The binder, an antibody Fv, covered a surface of a DUF3850 domain-containing protein from Planctomycetota that ran from a helix, across several acidic loops, to a largely hydrophobic face of strands. All structures and changes in binding described here were computed, not measured.

Target sequence: MTYEEIFEYVDAEPFRPFRIQMVSGRTFDIRHPENIRVGEHAVVVFEYQSDNDRVFERFKMLGLSLIETIEHIDSPMAQN

Starting design: VH: QVQLQQPGAELVKPGASVRLSCKASGYIYKHAVIYWVRQRPGQGLQSIGGITLKTGKANFNERFKTKATLTVDKSSSIAYLQLNSLTSEDSAVYYCTRDPDHRFSRVFAYWGQGTLVTVSA VL: DIQMTQTTSSLSASLGDRVTISCRASQDIRIDLNWYQQKPDGTVKLLIYYALLLKSGVSSRFSGSGSGTDYSLTIKNLEQEDIATYFCQQGYSYPYTFGGGTKLEIK

Predicted structure:
């Protein structure tokens, strides 16, 4: 996956939720632009950890070369 | 490769206005922002505001909203900072810097060389 | 506004040393913390972004660490060209604010 390819998903107007699939088979769903940061060779994905009324975020650094596919999630209300 | 070009210096009189330019080259993403940063002599870096190159939408640091005006020439990708009612307190280096796309990046990735503004009678 | 604090305003070290520059945010900024180098001639460049990532073309002698409110920049094997002022900056919430800077000198 190239820098420019992931840009098109993050930079879209209107923003549409998308799924990153790693070559390992792991997936990461990006439902809001604030949950991703794009670097030259990696992306940072912020994940919510459930913690009652507290906002708790964890992050993962994902190498761009290890991303296999990106696809839109058809509905914002859809639960996978 | 992204480049930001600024004039080297401006000499202006108290009470006048000055318009500083910053020409962006290279690929410009949809939400690319030019930020302006001031550095007074012997001091640190202070953000003035930013303007989205493709839309001309501007945000200001509240402290500068009456001192500064931000505009852009979208066709040439030149951002402008206008400083009004200049005093000696406005003498500083003014940098432009670019966030490639403010939606997913919050980084001043590329910097101009700065314009030295000297306000002198 | 988020206050960024670099408690060390000036630092003196020898060639070949390992130095660490600290930066603290007044609130949690996740990892939206960037480090910049300003050379004596006024040239500014990005070194580290998102706290941890090395900007392309920057020496691997530079590294970043931290999350939340506490961050560090480390320079190992200090060289003459590392004489500069180092600024942290948060990109979490507008206005994006800078630390006061840490001036590095070689003794």
């Amino acid at each position: 996956m190239t820098y420019e390819e992931i840009f098109e998903y993050v930079d879209a107007e209107p923003f549409r939720p998308f799924r990153i699939q790693m070559v390992s088979g792991r997936t990461f769903d990006i439902r809001h632009p604030e949950n991703i940061r794009v670097g030259e060779h990696a992306v940072v994905v912020f994940e919510y950890q459930s913690d009652n009324d507290r906002v708790f975020e964890r992050f993962k650094m994902l190498g761009l070369s290890l991303i296999e596919t990106i696809e839109h999630i058809d509905s914002p209300m859809a639960q996978n | 490769q992204v480049q930001l070009q600024q004039p080297g210096a401006e000499l202006v009189k108290p009470g006048a206005s000055v318009r500083l330019s910053c020409k962006a080259s290279g690929y410009i993403y949809k939400h690319a922002v030019i930020y302006w940063v001031r550095q007074r002599p012997g001091q640190g870096l202070q953000s003035i505001g930013g303007i989205t190159l493709k839309t001309g939408k501007a945000n200001f640091n509240e402290r500068f909203k009456t001192k500064a005006t931000l505009t852009v020439d979208k066709s040439s990708s030149i951002a402008y900072l206008q400083l009004n009612s200049l005093t000696s307190e406005d003498s500083a280096v003014y940098y432009c810097t670019r966030d490639p796309d403010h939606r997913f990046s919050r980084v001043f990735a590329y910097w101009g060389q700065g314009t030295l503004v000297t306000v002198s009678a | 506004d988020i206050q960024m604090t670099q408690t060390t305003s000036s630092l003196s070290a020898s060639l070949g040393d390992r130095v660490t520059i600290s930066c603290r945010a007044s609130q949690d900024i996740r990892i939206d913390l960037n480090w910049y180098q300003q050379k004596p001639d006024g040239t500014v460049k990005l070194l580290i972004y998102y706290a941890l990532l090395l900007k392309s073309g920057v020496s691997s002698r530079f590294s970043g660490s931290g999350s939340g409110t506490d961050y560090s920049l480390t320079i190992k094997n200090l060289e003459q060209e590392d004489i500069a002022t180092y600024f942290c900056q948060q990109g979490y919430s507008y206005p994006y604010t800078f630390g006061g800077g840490t001036k590095l000198e070689i003794k």

Heavy- and light-chain residues carry the prefixes H: and L:, target residues carry none, and numbering is sequential along each chain. The starting design served as the first lead, with its heavy chain over the helix around F7 and D11 and its light chain over the strands and the E40 loop.

The first step, L:I31P, replaced a CDR-L1 isoleucine resting against V44, F46 and F59. Engagement with the target was predicted to fade, and the variant could not be placed reliably. Proline probably filled this hydrophobic patch less well, and may have distorted the loop. The change was dropped.

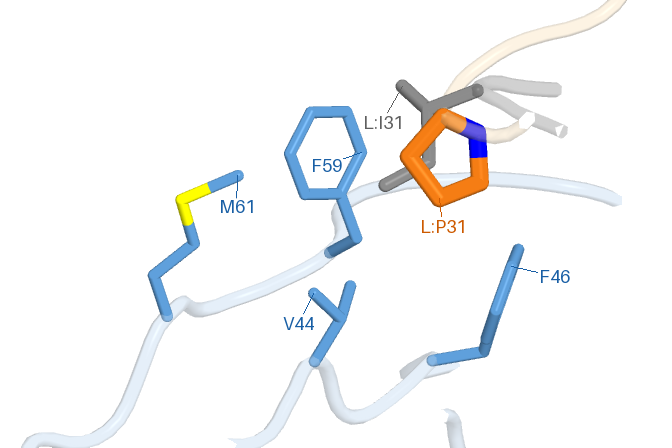
L:I31P beside V44, F46, F59 and M61, with the old side chain gray, the new one orange and target residues blue. Throughout, dashed lines are the polar contacts of just the one model drawn; the text goes by what most predictions agree on, which may be fewer bonds.

L:L53K changed a CDR-L2 leucine lying against M61. Computed against the current lead, the outcome was strongly negative for binding. No dependable pose emerged, plausibly because a charge was costly beside a nonpolar surface, and leucine stayed.

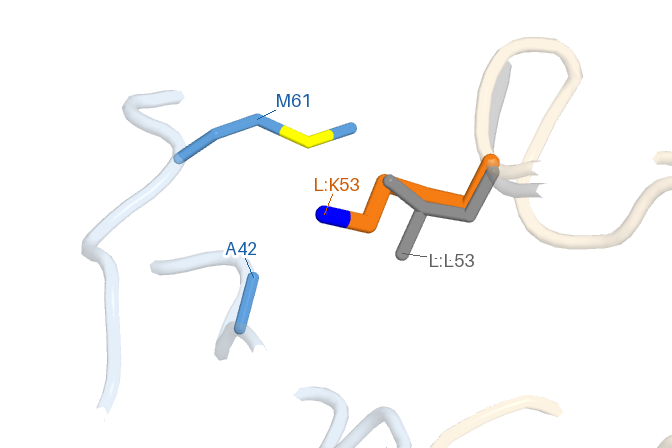
L:L53K laid onto the earlier pose, near A42 and M61.

H:R103K altered a CDR-H3 arginine that paired with E13, touched P33 and hydrogen-bonded to the backbone of V10 and A12. The variant was predicted to bind more strongly and became the current lead. Lysine kept the E13 salt bridge, lay against D11 and hydrogen-bonded to the backbone of D11 and A12. Nearby, H:Y29 traded F7 for a hydrogen bond to D11, and H:D101 no longer crowded that like charge. The slimmer cation may have let the loop settle more comfortably.

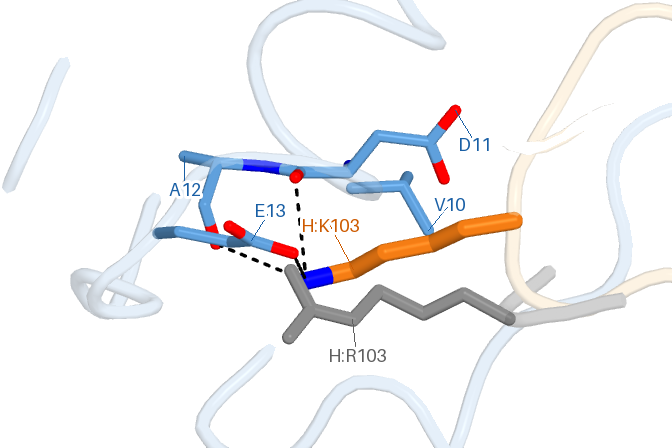
H:R103K with V10, D11, A12 and E13, the old binder laid onto the new pose.

Next came H:R106L/L:Y50R/L:K55I/L:S56A. H:R106 had paired with E34 and, like L:Y50, leaned on R37; L:K55 had paired with E40, to which the L:S56 backbone was hydrogen-bonded. This binder was predicted to underperform the current lead badly and was discarded, with no trustworthy pose. Removing salt-bridge partners while putting a new arginine beside R37 looked unfavorable, though no single change could be blamed.

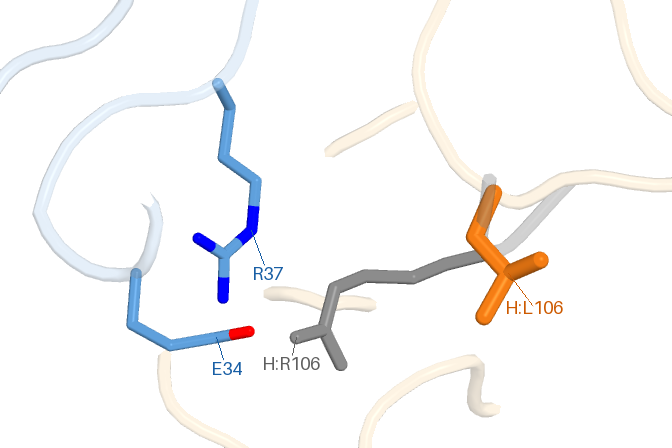
H:R106L laid onto the earlier pose, near E34 and R37.

L:K55L/L:S56K revisited the CDR-L2 residues holding E40 by salt bridge and backbone hydrogen bond. Judged against the current lead, the pair gave sharply diminished predicted binding and was rejected. The pose shifted: leucine only grazed E40, while the new lysine lay against Y3 and E40 and paired with E4. A positive charge one position along apparently could not substitute for the original grip.

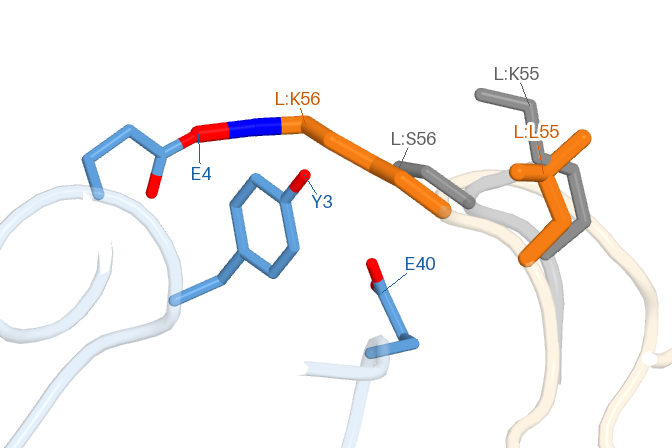
L:K55L/L:S56K with Y3, E4 and E40, the old binder laid onto the new pose.

In L:R30L/L:Y49G, the CDR-L1 arginine had paired with E57, touched F46 and hydrogen-bonded to the E34 backbone, despite sitting near R37. The framework tyrosine had covered G39 and hydrogen-bonded to both backbone and side chain of E40. The calculations indicated that the pair strongly disfavored complex formation, so it was dropped. The pose was uncertain, but neither new side chain could have supplied those polar bonds.

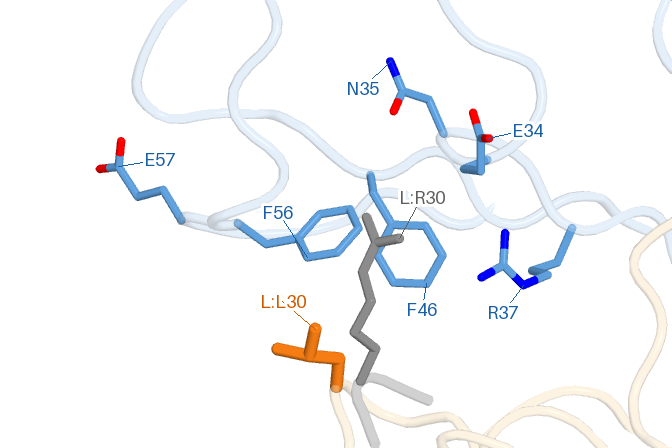
L:R30L among E34, N35, R37, F46 and E57.

H:H102D/L:L53N changed a CDR-H3 histidine against F7 and the leucine against M61. Predicted engagement fell steeply, and the lead stood. No convincing complex was modelled. Aspartate near the acidic helix and an amide beside methionine were both plausible liabilities, the latter echoing L:L53K.

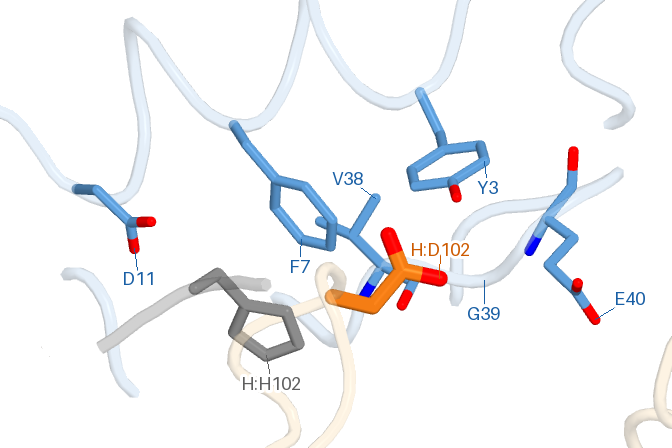
H:H102D laid onto the earlier pose, near Y3, F7, D11 and E40.

H:Y29S/L:R30I/L:Y49D/L:L52Q replaced residues that respectively held D11, the E34/F46/E57 region, the G39–E40 turn and F59. The computed outcome was heavily negative for binding, and the set was discarded. Without a reliable pose the cause stayed open, although the variant again gave up the E57 salt bridge and would have brought an acid up to E40.

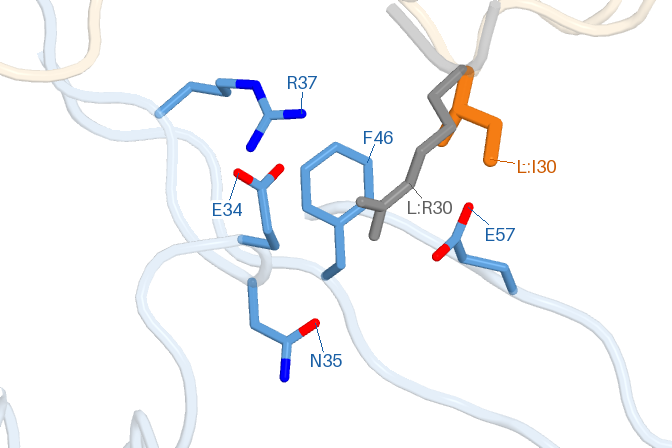
L:R30I laid onto the earlier pose, near E34, R37, F46 and E57.

H:D101R/L:L52F changed a CDR-H3 aspartate that scarcely reached F7 and D11, and the CDR-L2 leucine on F59. The variant was expected to bind more strongly and took over as the current lead. Arginine lay along Y3 and F7, and phenylalanine spread across V44, F59 and M61. Reversing a charge beside an acidic helix and covering more hydrophobic surface both made sense, but their contributions were not separated.

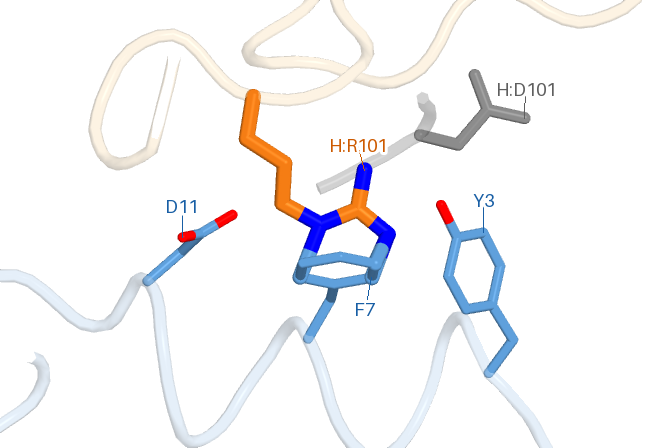
H:D101R with Y3, F7 and D11, the old binder laid onto the new pose.

In H:P100G/H:R101M/H:F104G/L:S56D, the proline had no persistent contact, the arginine touched Y3 and F7, the phenylalanine touched P33, and the serine hydrogen-bonded to E40. This binder roughly matched the current lead in the predictions and was not kept. Methionine retained F7, and neither glycine held the target. Aspartate kept the backbone bond to E40 and gained a hydrogen bond to H41, though near E40's like charge. Gains and losses may have cancelled.

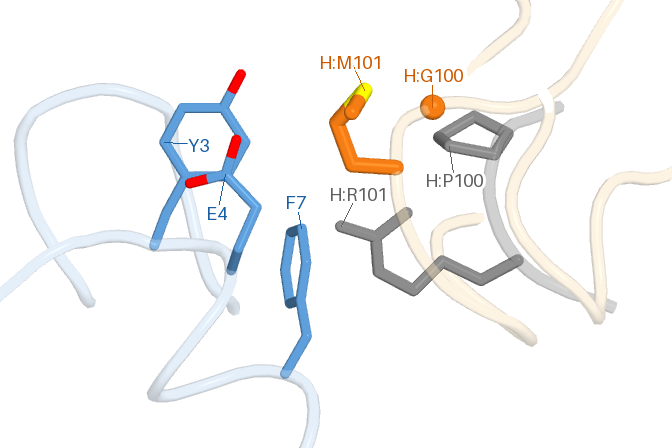
H:P100G/H:R101M with Y3, E4 and F7, the old binder laid onto the new pose.

H:P100L/H:H102G/H:F104Y/L:K55R changed a proline and a histidine that by then made no lasting contact, the phenylalanine on P33 and the lysine paired with E40. Judged against the current lead, it conferred improved predicted binding, and the whole set was carried forward. Leucine reached E40, glycine skimmed F7 and D11, tyrosine covered V10 as well as P33, and arginine preserved the E40 salt bridge. H:K30 now paired with E13, and H:R101 with E4. CDR-H3 may have fitted more closely, though the credit belonged to the group.

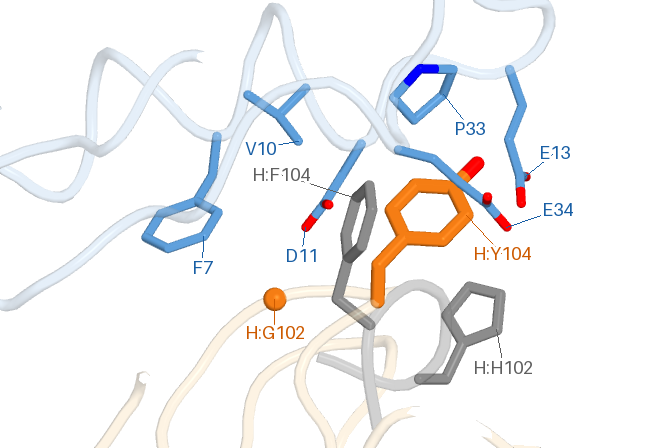
H:H102G/H:F104Y with F7, V10, D11, E13 and P33.

L:L53F enlarged a leucine that now only brushed G39, A42 and M61. The calculations indicated that it was about neutral toward complex formation, and leucine was retained. The ring contacted those residues and V44, but H:L100 lost E40 and L:S67 lost F59. The site appeared to tolerate extra hydrophobic bulk without rewarding it.

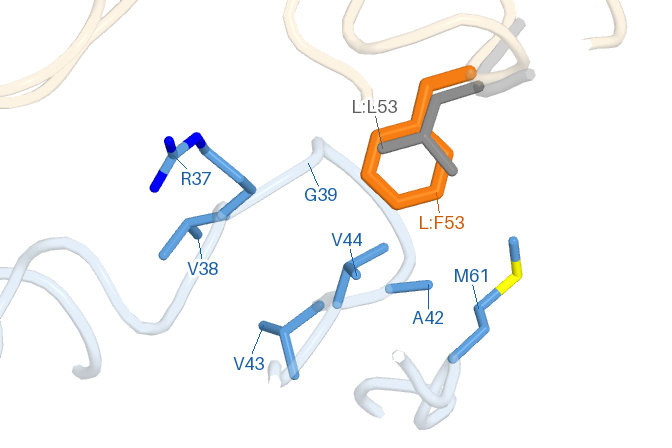
L:L53F among G39, A42, V44 and M61.

H:K30Y replaced the CDR-H1 lysine paired with E13. Predicted engagement remained about steady, so the lead was unchanged. Tyrosine found no stable partner, and H:R101 lost Y3 and E4. The H:K30 salt bridge seemed dispensable, perhaps because H:K103 also served E13.

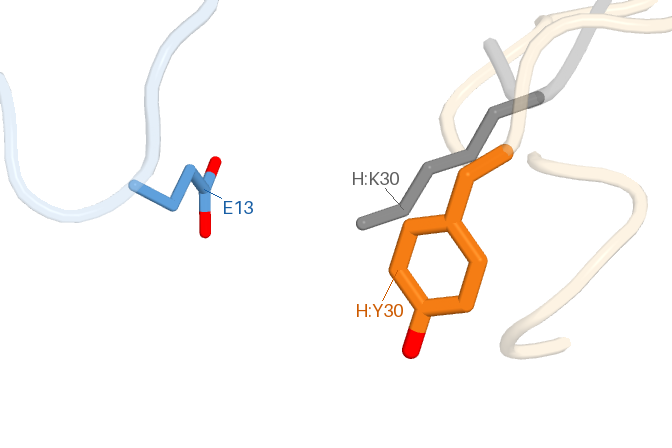
H:K30Y beside E13.

H:K103H/L:I31M changed the lysine holding D11 and E13 and the isoleucine on V44, F46 and F59. The computed outcome was strongly negative for binding, and both were dropped. Histidine lost the E13 salt bridge and made only glancing contact with F7 and V38, while methionine retained just F59. Either loss could have mattered, since histidine is short and mostly neutral, and methionine lacks isoleucine's branched shape.

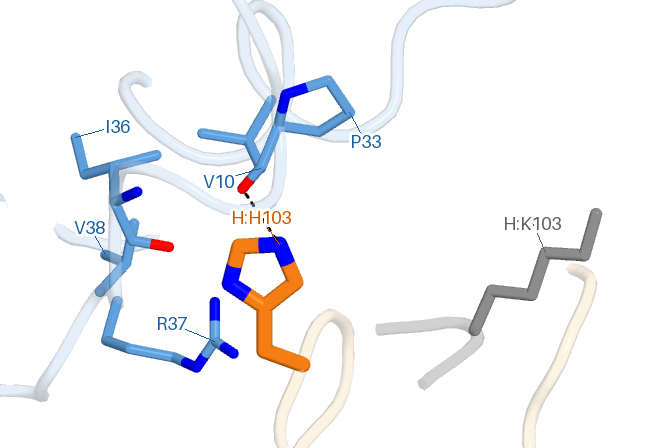
H:K103H with V10, P33, R37 and V38, the old binder laid onto the new pose.

H:Y104F removed the hydroxyl from the ring covering V10 and P33. The variant was predicted to bind about as strongly as the current lead, which kept its tyrosine. Phenylalanine held P33 but not V10, suggesting that the hydroxyl contributed little to the earlier gain.

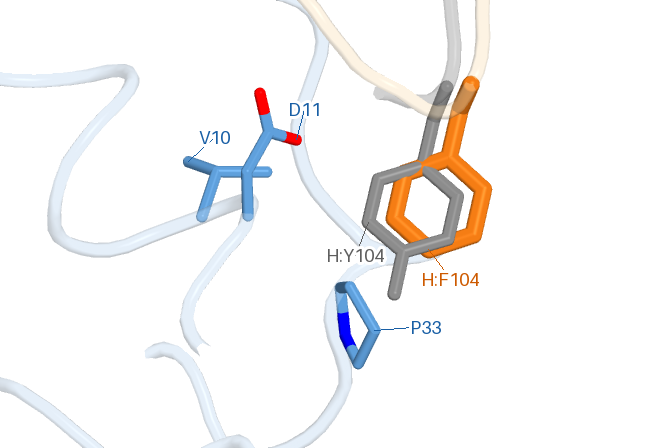
H:Y104F with V10, D11 and P33.

H:K30R/H:H31N/L:R30N/L:R55H altered residues that respectively paired with E13, touched D11, paired with E57 and paired with E40. This binder was predicted to fall far short of the current lead and was rejected. H:R30 turned to E8, H:N31 hardly reached D11, L:N30 lay against F46 and F56, and L:H55 offered E40 only a hydrogen bond. Losing the light-chain salt bridges was a likely cause, though not an isolated one.

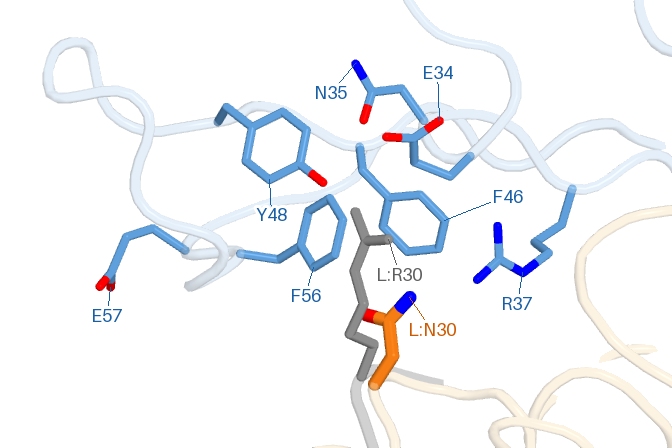
L:R30N among E34, R37, F46, F56 and E57.

H:G102M/L:Y49H replaced the glycine skimming F7 and D11 and the tyrosine bonded to E40. Judged against the current lead, predicted binding was greatly diminished, and the pair was discarded. Methionine reached F7, V10, R37 and V38, but histidine kept only G39, and H:L100 also lost E40. The added hydrophobic contact apparently could not offset a loosened hold on E40, or itself displaced the loop.

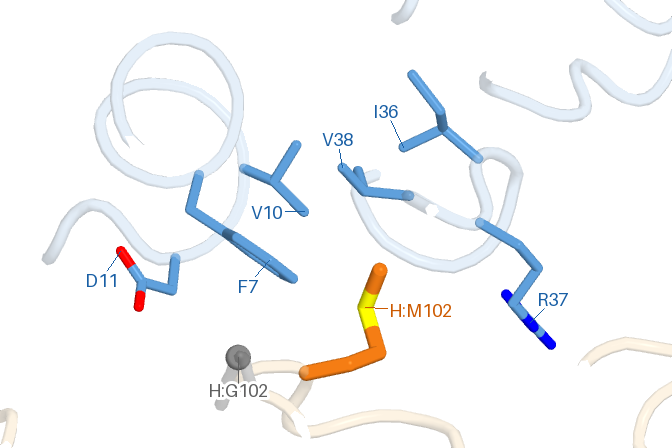
H:G102M among F7, V10, D11, R37 and V38.

The best design overall carried H:P100L/H:D101R/H:H102G/H:R103K/H:F104Y/L:L52F/L:K55R. It was predicted to bind far better than the start, with a confidently modelled interface.

Final design: VH: QVQLQQPGAELVKPGASVRLSCKASGYIYKHAVIYWVRQRPGQGLQSIGGITLKTGKANFNERFKTKATLTVDKSSSIAYLQLNSLTSEDSAVYYCTRDLRGKYSRVFAYWGQGTLVTVSA VL: DIQMTQTTSSLSASLGDRVTISCRASQDIRIDLNWYQQKPDGTVKLLIYYAFLLRSGVSSRFSGSGSGTDYSLTIKNLEQEDIATYFCQQGYSYPYTFGGGTKLEIK

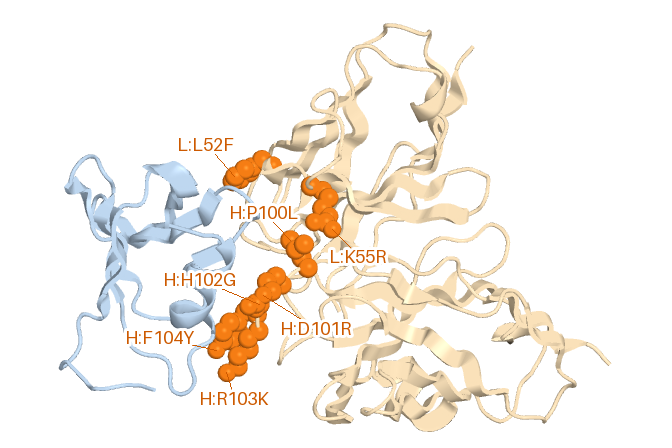
The final complex, with the target pale blue, the binder pale orange and side chains differing from the start as orange spheres.

The predictions favored a binder that met this target's acidic rim with positive charge and its strands with hydrophobic side chains. On the helix side, that meant lysine at H:103 for D11 and E13, and arginine at H:101 along Y3 and F7, pairing with E4 and D11. The best design held E40 with tyrosine at L:49 and lysine or arginine's positive charge at L:55, and E57 with arginine at L:30, while L:D32 and L:Y50 met R37. The strand face suited isoleucine at L:31, phenylalanine at L:52, and leucine or phenylalanine at L:53. H:30 and H:104 were more forgiving.

The predictions argued against proline at L:31 and charged or polar residues at L:53. They also disfavored every variant that replaced L:R30 or L:Y49, or removed the charge at L:55 or H:103, although those changes always came with others. Extra contacts were not enough on their own, and the favored designs added them while keeping their hold on E13, E40 and E57.